Designing a minibinder for ComFB

An arginine stands out from a helix of the target, competence protein ComFB, offering a positive charge beside a nonpolar strip of valine, alanine and leucine. All structures and binding effects here are computed, not measured, and may be mistaken.

Target sequence: MTKEGLVMQRVHNVMEDAVADLLQQQWRNLPAACHCDGCKADVYALTLNRLKPHYVRMPVGSMYVKAHLMTVQSRATILTALTESVKIISADPHH

Starting binder, 64 residues: EHPIVRAFKNAAEASFDSIALFILTNFEGEERRELMEDLQEFGSDFIRRITEKLERIARRRSGQ

Here is the predicted structure of the unmutated complex.
């Protein structure tokens, strides 16, 4: 096994962080039919797939991520997508 | 960023997140869309305006 590999360093979709933070903060307040870890993960994945990604090169993009996350508009957009994803997953849970 | 400004932003964000979830949980369709749009517009303006005032107050207290 060689140690050579492509270094795809430092490109990250910062929405993974933003959605994870809001999901962790609000999960128990979201109206999910099932609050198990599997349903939480399904909501997370579906939410990411329904939102426009924001790729940045780390660590240069971290300050812009924090500024973006602090806007009412971005937080409301993510919370709306989380609520929609909860509705979808709750109608067809995959335990 | 001055600590008072950061504390205000943290408090305002938590409050608007709570209001957003209230709207999303209790309304559907057109009513929900209108309320969420108003929240986003009004909330953004409110935070911007208060932040600007707090920054001026903080500068005066620190001396210029």
């Amino acid at each position: 096994m060689t140690k050579e590999g492509l270094v795809m360093q430092r490109v990250h979709n910062v929405m993974e962080d933003a959605v994870a933070d809001l999901l962790q903060q609000q999960w128990r307040n979201l109206p999910a039919a099932c609050h198990c870890d599997g349903c939480k993960a399904d909501v997370y994945a579906l939410t990411l797939n329904r939102l426009k990604p924001h790729y940045v090169r780390m660590p240069v993009g971290s300050m812009y991520v924090k500024a973006h996350l602090m806007t009412v508009q971005s937080r409301a957009t993510i919370l709306t997508a989380l609520t929609e994803s909860v509705k979808i997953i709750s109608a067809d849970p995959h335990h | 960023e001055h600590p008072i400004v950061r504390a205000f932003k943290n408090a305002a964000e938590a409050s608007f997140d709570s209001i957003a979830l209230f709207i999303l949980t209790n309304f559907e369709g057109e009513e929900r869309r209108e309320l969420m749009e108003d929240l986003q517009e009004f909330g953004s303006d409110f935070i911007r305006r208060i932040t600007e005032k707090l920054e001026r107050i903080a500068r005066r207290r620190s001396g210029q």

That arginine is target R75, and the strip is target V72, A76 and L79. Binder positions 13 to 25 face the site from helix 1, and 32 to 47 from helix 2. Each variant is compared with the reference, the best design so far. Residues belong to the binder unless marked as the target's.

1. Problem: R32 sits near target K87, another positive charge. With R32A as the only difference, would predicted binding stay the same? Solution: No, it decreases, and the binder has no reliable placement. Removing repulsion ought to help, so that contact does not explain the loss.

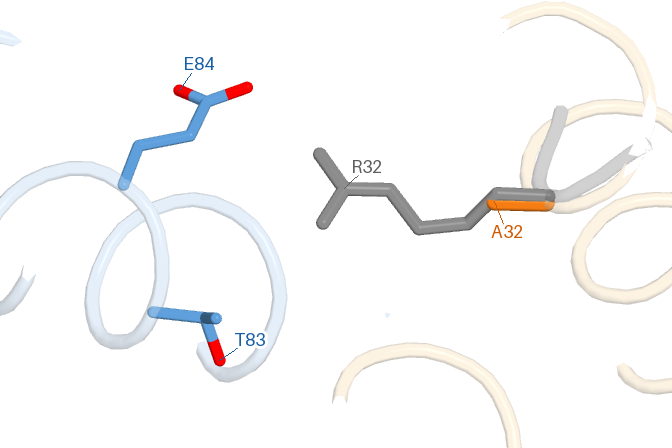
R32A near target T83 and E84, with the old side chain gray, the new orange and target residues blue. These views use one predicted model apiece and draw its polar contacts as dashes; only those that persist from model to model count as bonds in the text.

2. Problem: K9 lacks a steady partner, L24 rests against target L79, T80 and T83, and R32 neighbors target K87. Is binding impaired by K9E+L24E+R32L? Solution: Yes, severely, in the prediction. Burying a carboxylate at 24 may be costly, though no swap is isolated.

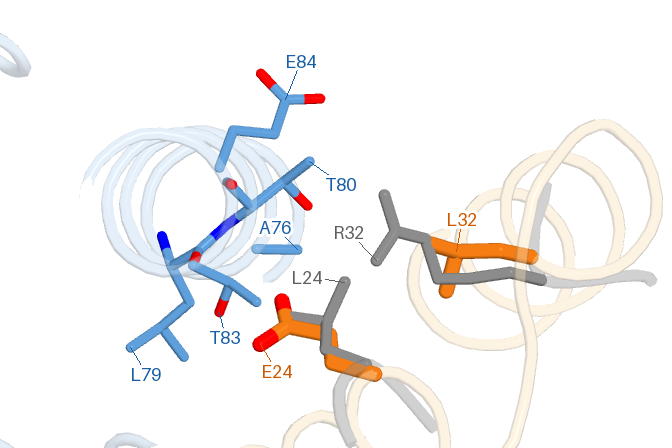
L24E+R32L overlaid on the reference pose, near target L79, T83 and E84.

3. Problem: D17 forms a salt bridge with target R75 and touches target L79, M36 meets target A76, and S44 grazes target V72 and Q73. Does D17E+M36F+S44R hold on any differently? Solution: Yes, its predicted hold is far weaker. All three side chains grow, possibly crowding the interface.

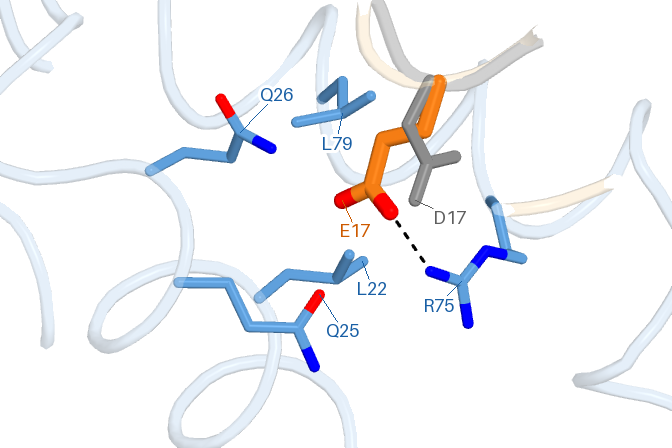
D17E beside target Q26, R75 and L79.

4. Problem: Q40 lies against target Q73 and A76. Would Q40L alone leave binding unchanged? Solution: No, predicted binding falls. Leucine cannot hydrogen-bond through its side chain and may suit the target glutamine's polar surroundings poorly.

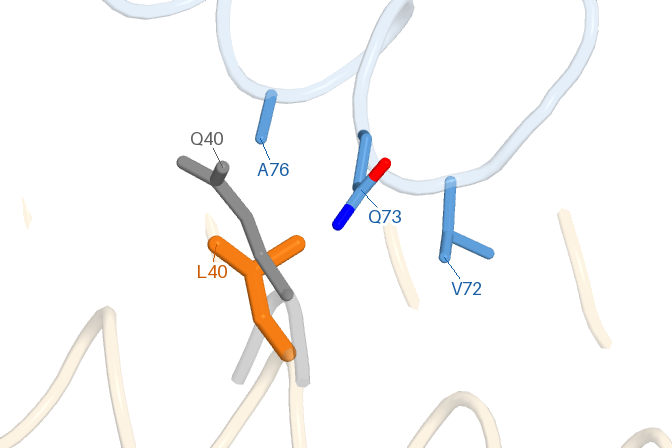
Q40L beside target V72, Q73 and A76.

5. Problem: E13 leans on target R75, while G43 skims target V72. Does E13Y+G43Q impair binding? Solution: Yes, modelled binding weakens, leaving the pose uncertain. Losing an acid near the arginine or adding a polar group beside the valine could be responsible.

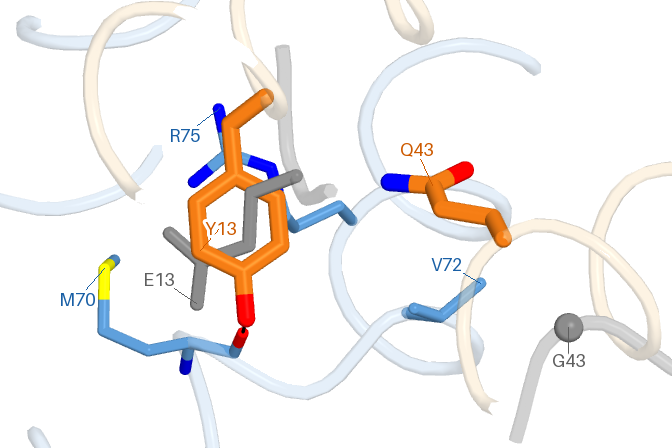
E13Y+G43Q near target M70, V72 and R75.

6. Problem: L21 touches target Q26, L24 covers target L79, T80 and T83, and S44 brushes target V72 and Q73. Does L21Q+L24F+S44P change the binder's grip? Solution: Yes, the predicted grip loosens greatly. Proline may disrupt helix 2, and replacing both leucines may spoil helix 1's fit.

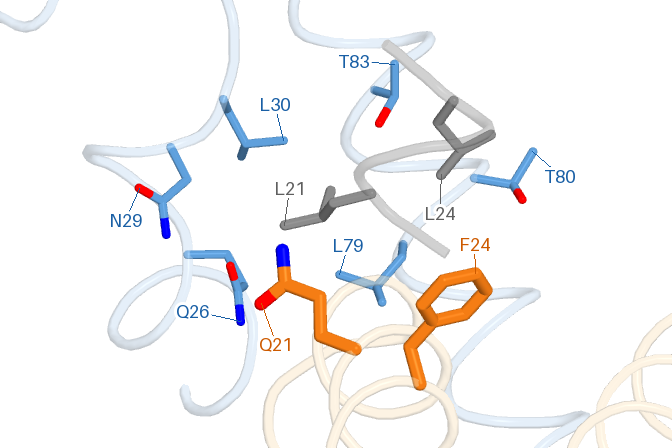
L21Q+L24F overlaid on the reference pose, near target Q26, L79 and T83.

7. Problem: K9 makes no lasting target contact. If K9F were the only change, would binding remain the same? Solution: Yes, about the same, by prediction. F9 finds no steady partner either, suggesting this position lies outside the interface. The swap is not kept.

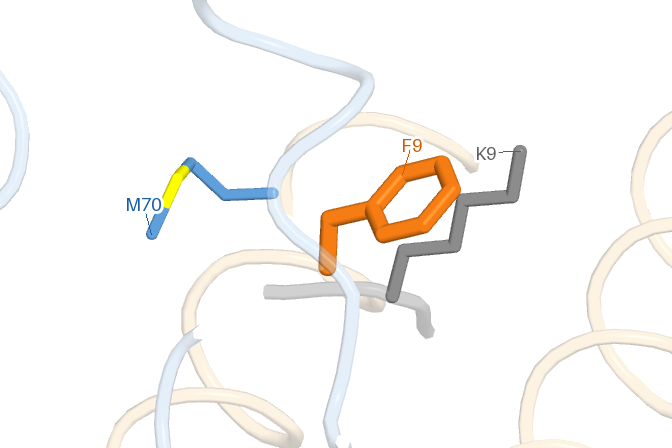
K9F with target M70.

8. Problem: D17 pairs with target R75 and contacts target L79. Is binding impaired by D17L? Solution: Yes, computed binding drops sharply. Leucine is similar in shape but uncharged, so this single swap points to the salt bridge as an anchor.

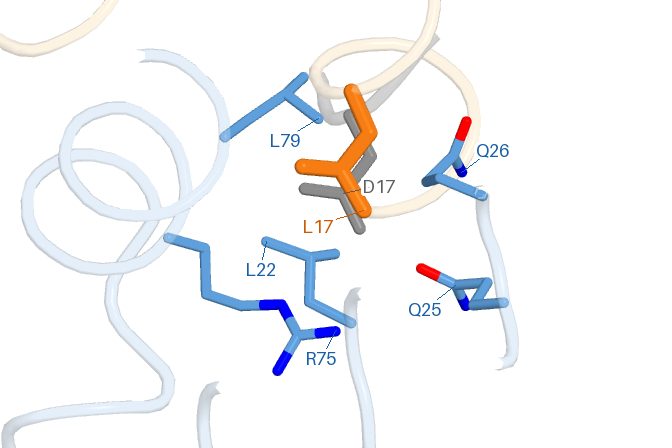
D17L beside target Q26, R75 and L79.

9. Problem: K9 has no stable contact, whereas L24 nestles among target L79, T80 and T83. Does K9W+L24H hold the target differently? Solution: Yes, far more weakly in the model. Since position 9 tolerates phenylalanine, the likelier cause is polar histidine replacing a nonpolar contact.

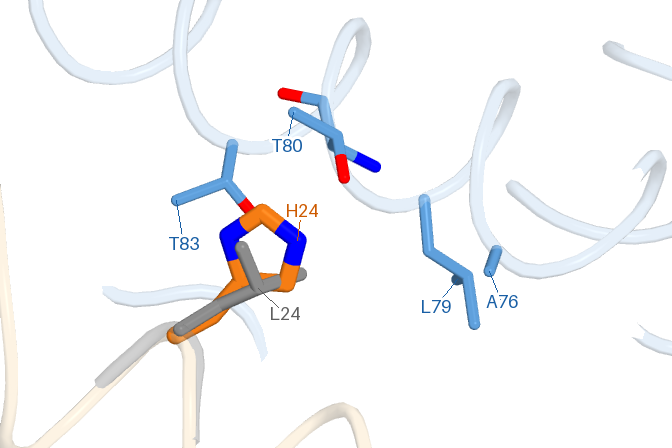
L24H overlaid on the reference pose, near target L79, T80 and T83.

10. Problem: A20 only just reaches target L79. Would binding be the same with A20L alone? Solution: No, it is predicted to fall steeply, with no dependable bound arrangement. Alanine probably occupies a gap between helices too narrow for leucine.

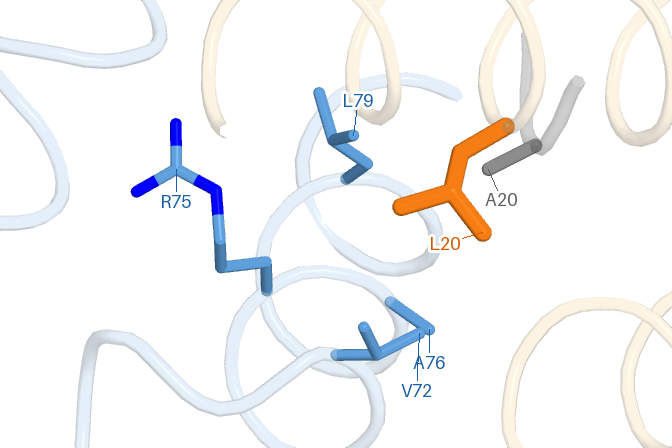
A20L facing target V72, R75, A76 and L79.

11. Problem: E13 contacts target R75, L21 target Q26, and L24 target L79, T80 and T83. Does binding suffer with E13L+L21F+L24Y? Solution: Yes, the predicted loss is large. Rigid aromatic rings may fit poorly where leucines sit, although the lost acid could also matter.

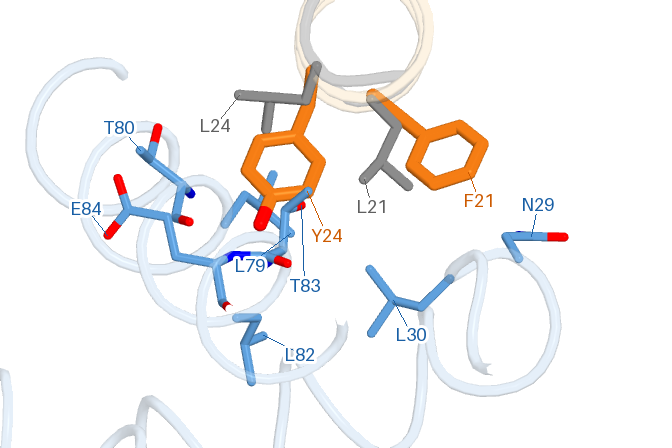
L21F+L24Y overlaid on the reference pose, near target N29, L79 and T83.

12. Problem: E13 rests on target R75, loop residue E28 has no steady partner, and Q40 meets target Q73 and A76. Does E13Y+E28G+Q40E hold on any differently? Solution: Yes, it is predicted to hold better, and becomes the reference. Y13 hydrogen-bonds to the backbone of target M70 and lies against target M70, V72 and R75. G28 stays unengaged, and E40 retains target A76. F16, already on target V72, adds target R75 and A76, while I47 loses target V72. Tyrosine's ring and hydroxyl plausibly help, but E13Y also appears in the unfavorable variant 5, so the credit belongs to the combination.

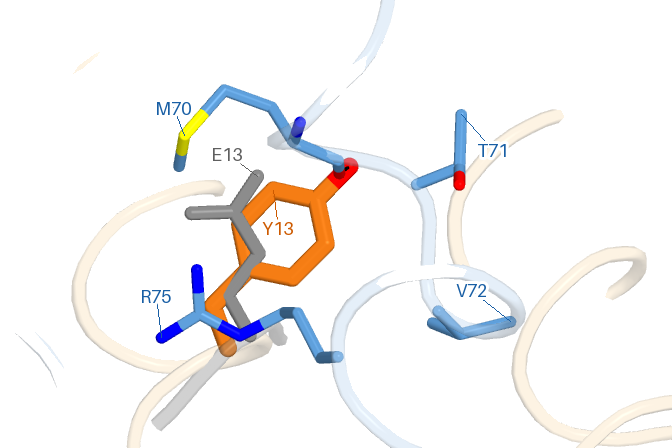
E13Y beside target M70, V72 and R75.

13. Problem: Y13 bonds to target M70, L21 touches target Q26 and L79, and R32 now forms a salt bridge with target E84. Would Y13W+L21Y+R32V leave binding as it is? Solution: No, expected binding decreases greatly. Losing both the hydroxyl at 13 and the charge at 32 may contribute, as may bulk at 21.

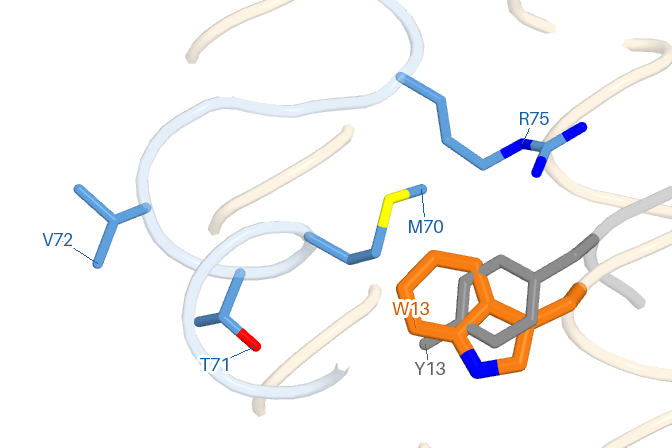
Y13W beside target M70, V72 and R75.

14. Problem: T25 makes glancing contact with target P31. Is binding impaired by T25L? Solution: Not at all; predicted binding is enhanced, and the swap joins the reference. L25 settles against target P31, and L21 gains target N29. The longer, nonpolar side chain probably covers the proline ring better.

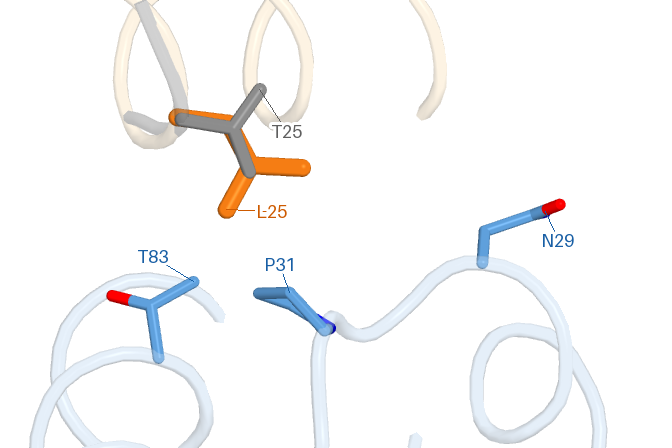
T25L near target N29, P31 and T83.

15. Problem: Y13 hydrogen-bonds to target M70, while D17 and R32 pair with target R75 and E84, respectively. Does Y13F+D17V+R32K alter the binder's hold? Solution: Yes, the modelled hold is much weaker. Lysine preserves its position's charge, but the hydroxyl and carboxylate disappear. Variant 8 suggests that losing D17 could suffice.

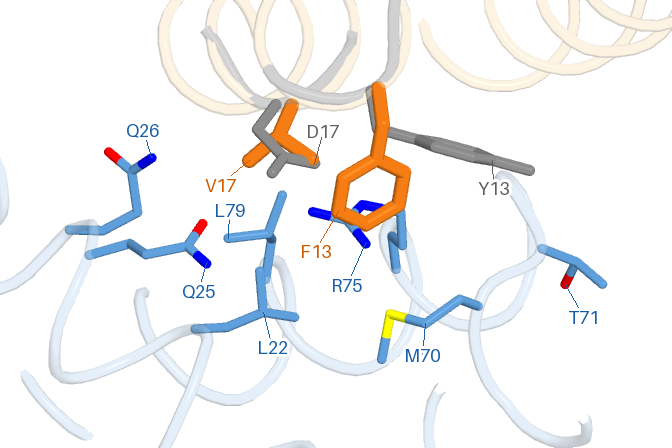
Y13F+D17V overlaid on the reference pose, near target M70, R75 and L79.

16. Problem: R6, early in helix 1, has no persistent target contact. Would binding remain the same with just R6E? Solution: Yes, the prediction is essentially level. E6 is equally unengaged, which likely explains why reversing the charge matters little. The reference keeps R6.

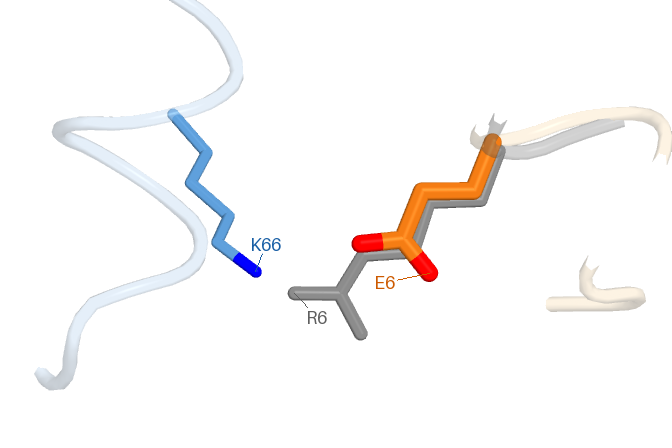
R6E with target K66.

17. Problem: L25 sits against target P31. Does L25M impair binding? Solution: Yes, computed binding declines. M25 merely brushes target N29, L30 and P31, and L21 loses target N29. Branched leucine seems to fill this spot better than flexible methionine, and L25 stays.

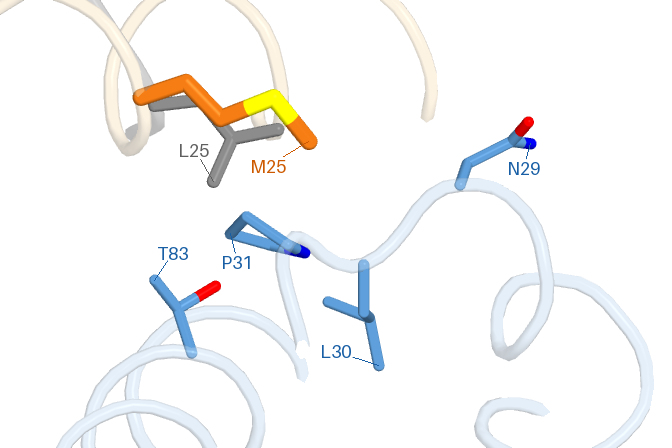
L25M near target N29, L30, P31 and T83.

18. Problem: S15 has no regular partner, and G43 scarcely reaches target V72. Does S15I+G43F grip any differently? Solution: Yes, its predicted grip improves, and both swaps are kept. I15 still lacks a steady contact and F43 only grazes target V72, though L25 gains target T83. The contacts leave the gain largely unexplained; replacing glycine might steady helix 2, but neither swap is tested alone.

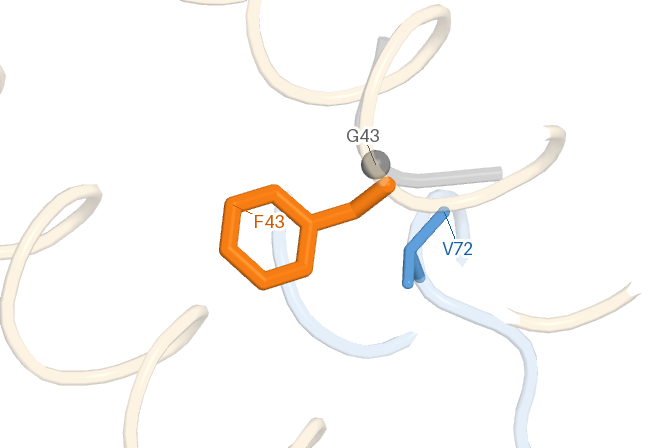
G43F beside target V72.

The best design is variant 18, carrying E13Y+S15I+T25L+E28G+Q40E+G43F. Its interface is confidently modelled, and it is predicted to bind far better than the start.

Final sequence: EHPIVRAFKNAAYAIFDSIALFILLNFGGEERRELMEDLEEFFSDFIRRITEKLERIARRRSGQ

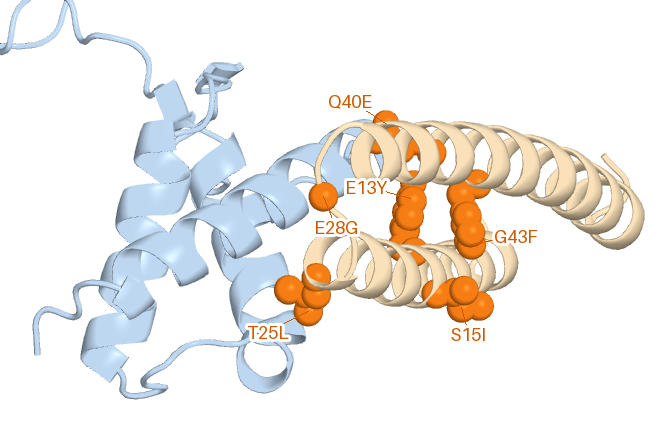
The final complex, target pale blue and binder pale orange, with side chains that differ from the start as orange spheres.

The predictions favor a binder that surrounds target R75: aspartate at 17 for the salt bridge, tyrosine at 13 reaching the backbone of target M70, and phenylalanine at 16 extending over target V72 and A76. Further along helix 1, they favor small alanine at 20 and leucines at 21, 24 and 25, which together cover target N29, P31, L79, T80 and T83.

On helix 2, the favored design keeps arginine at 32, although its pairing with target E84 is absent from the final model, and places methionine at 36 and polar glutamate at 40 against target A76. I15 and F43 are supported only as a pair. The predictions argue against leucine at 17, 20 or 40, methionine at 25 and alanine at 32. Charged or aromatic replacements at 24 also look risky, though they are seen only alongside other swaps.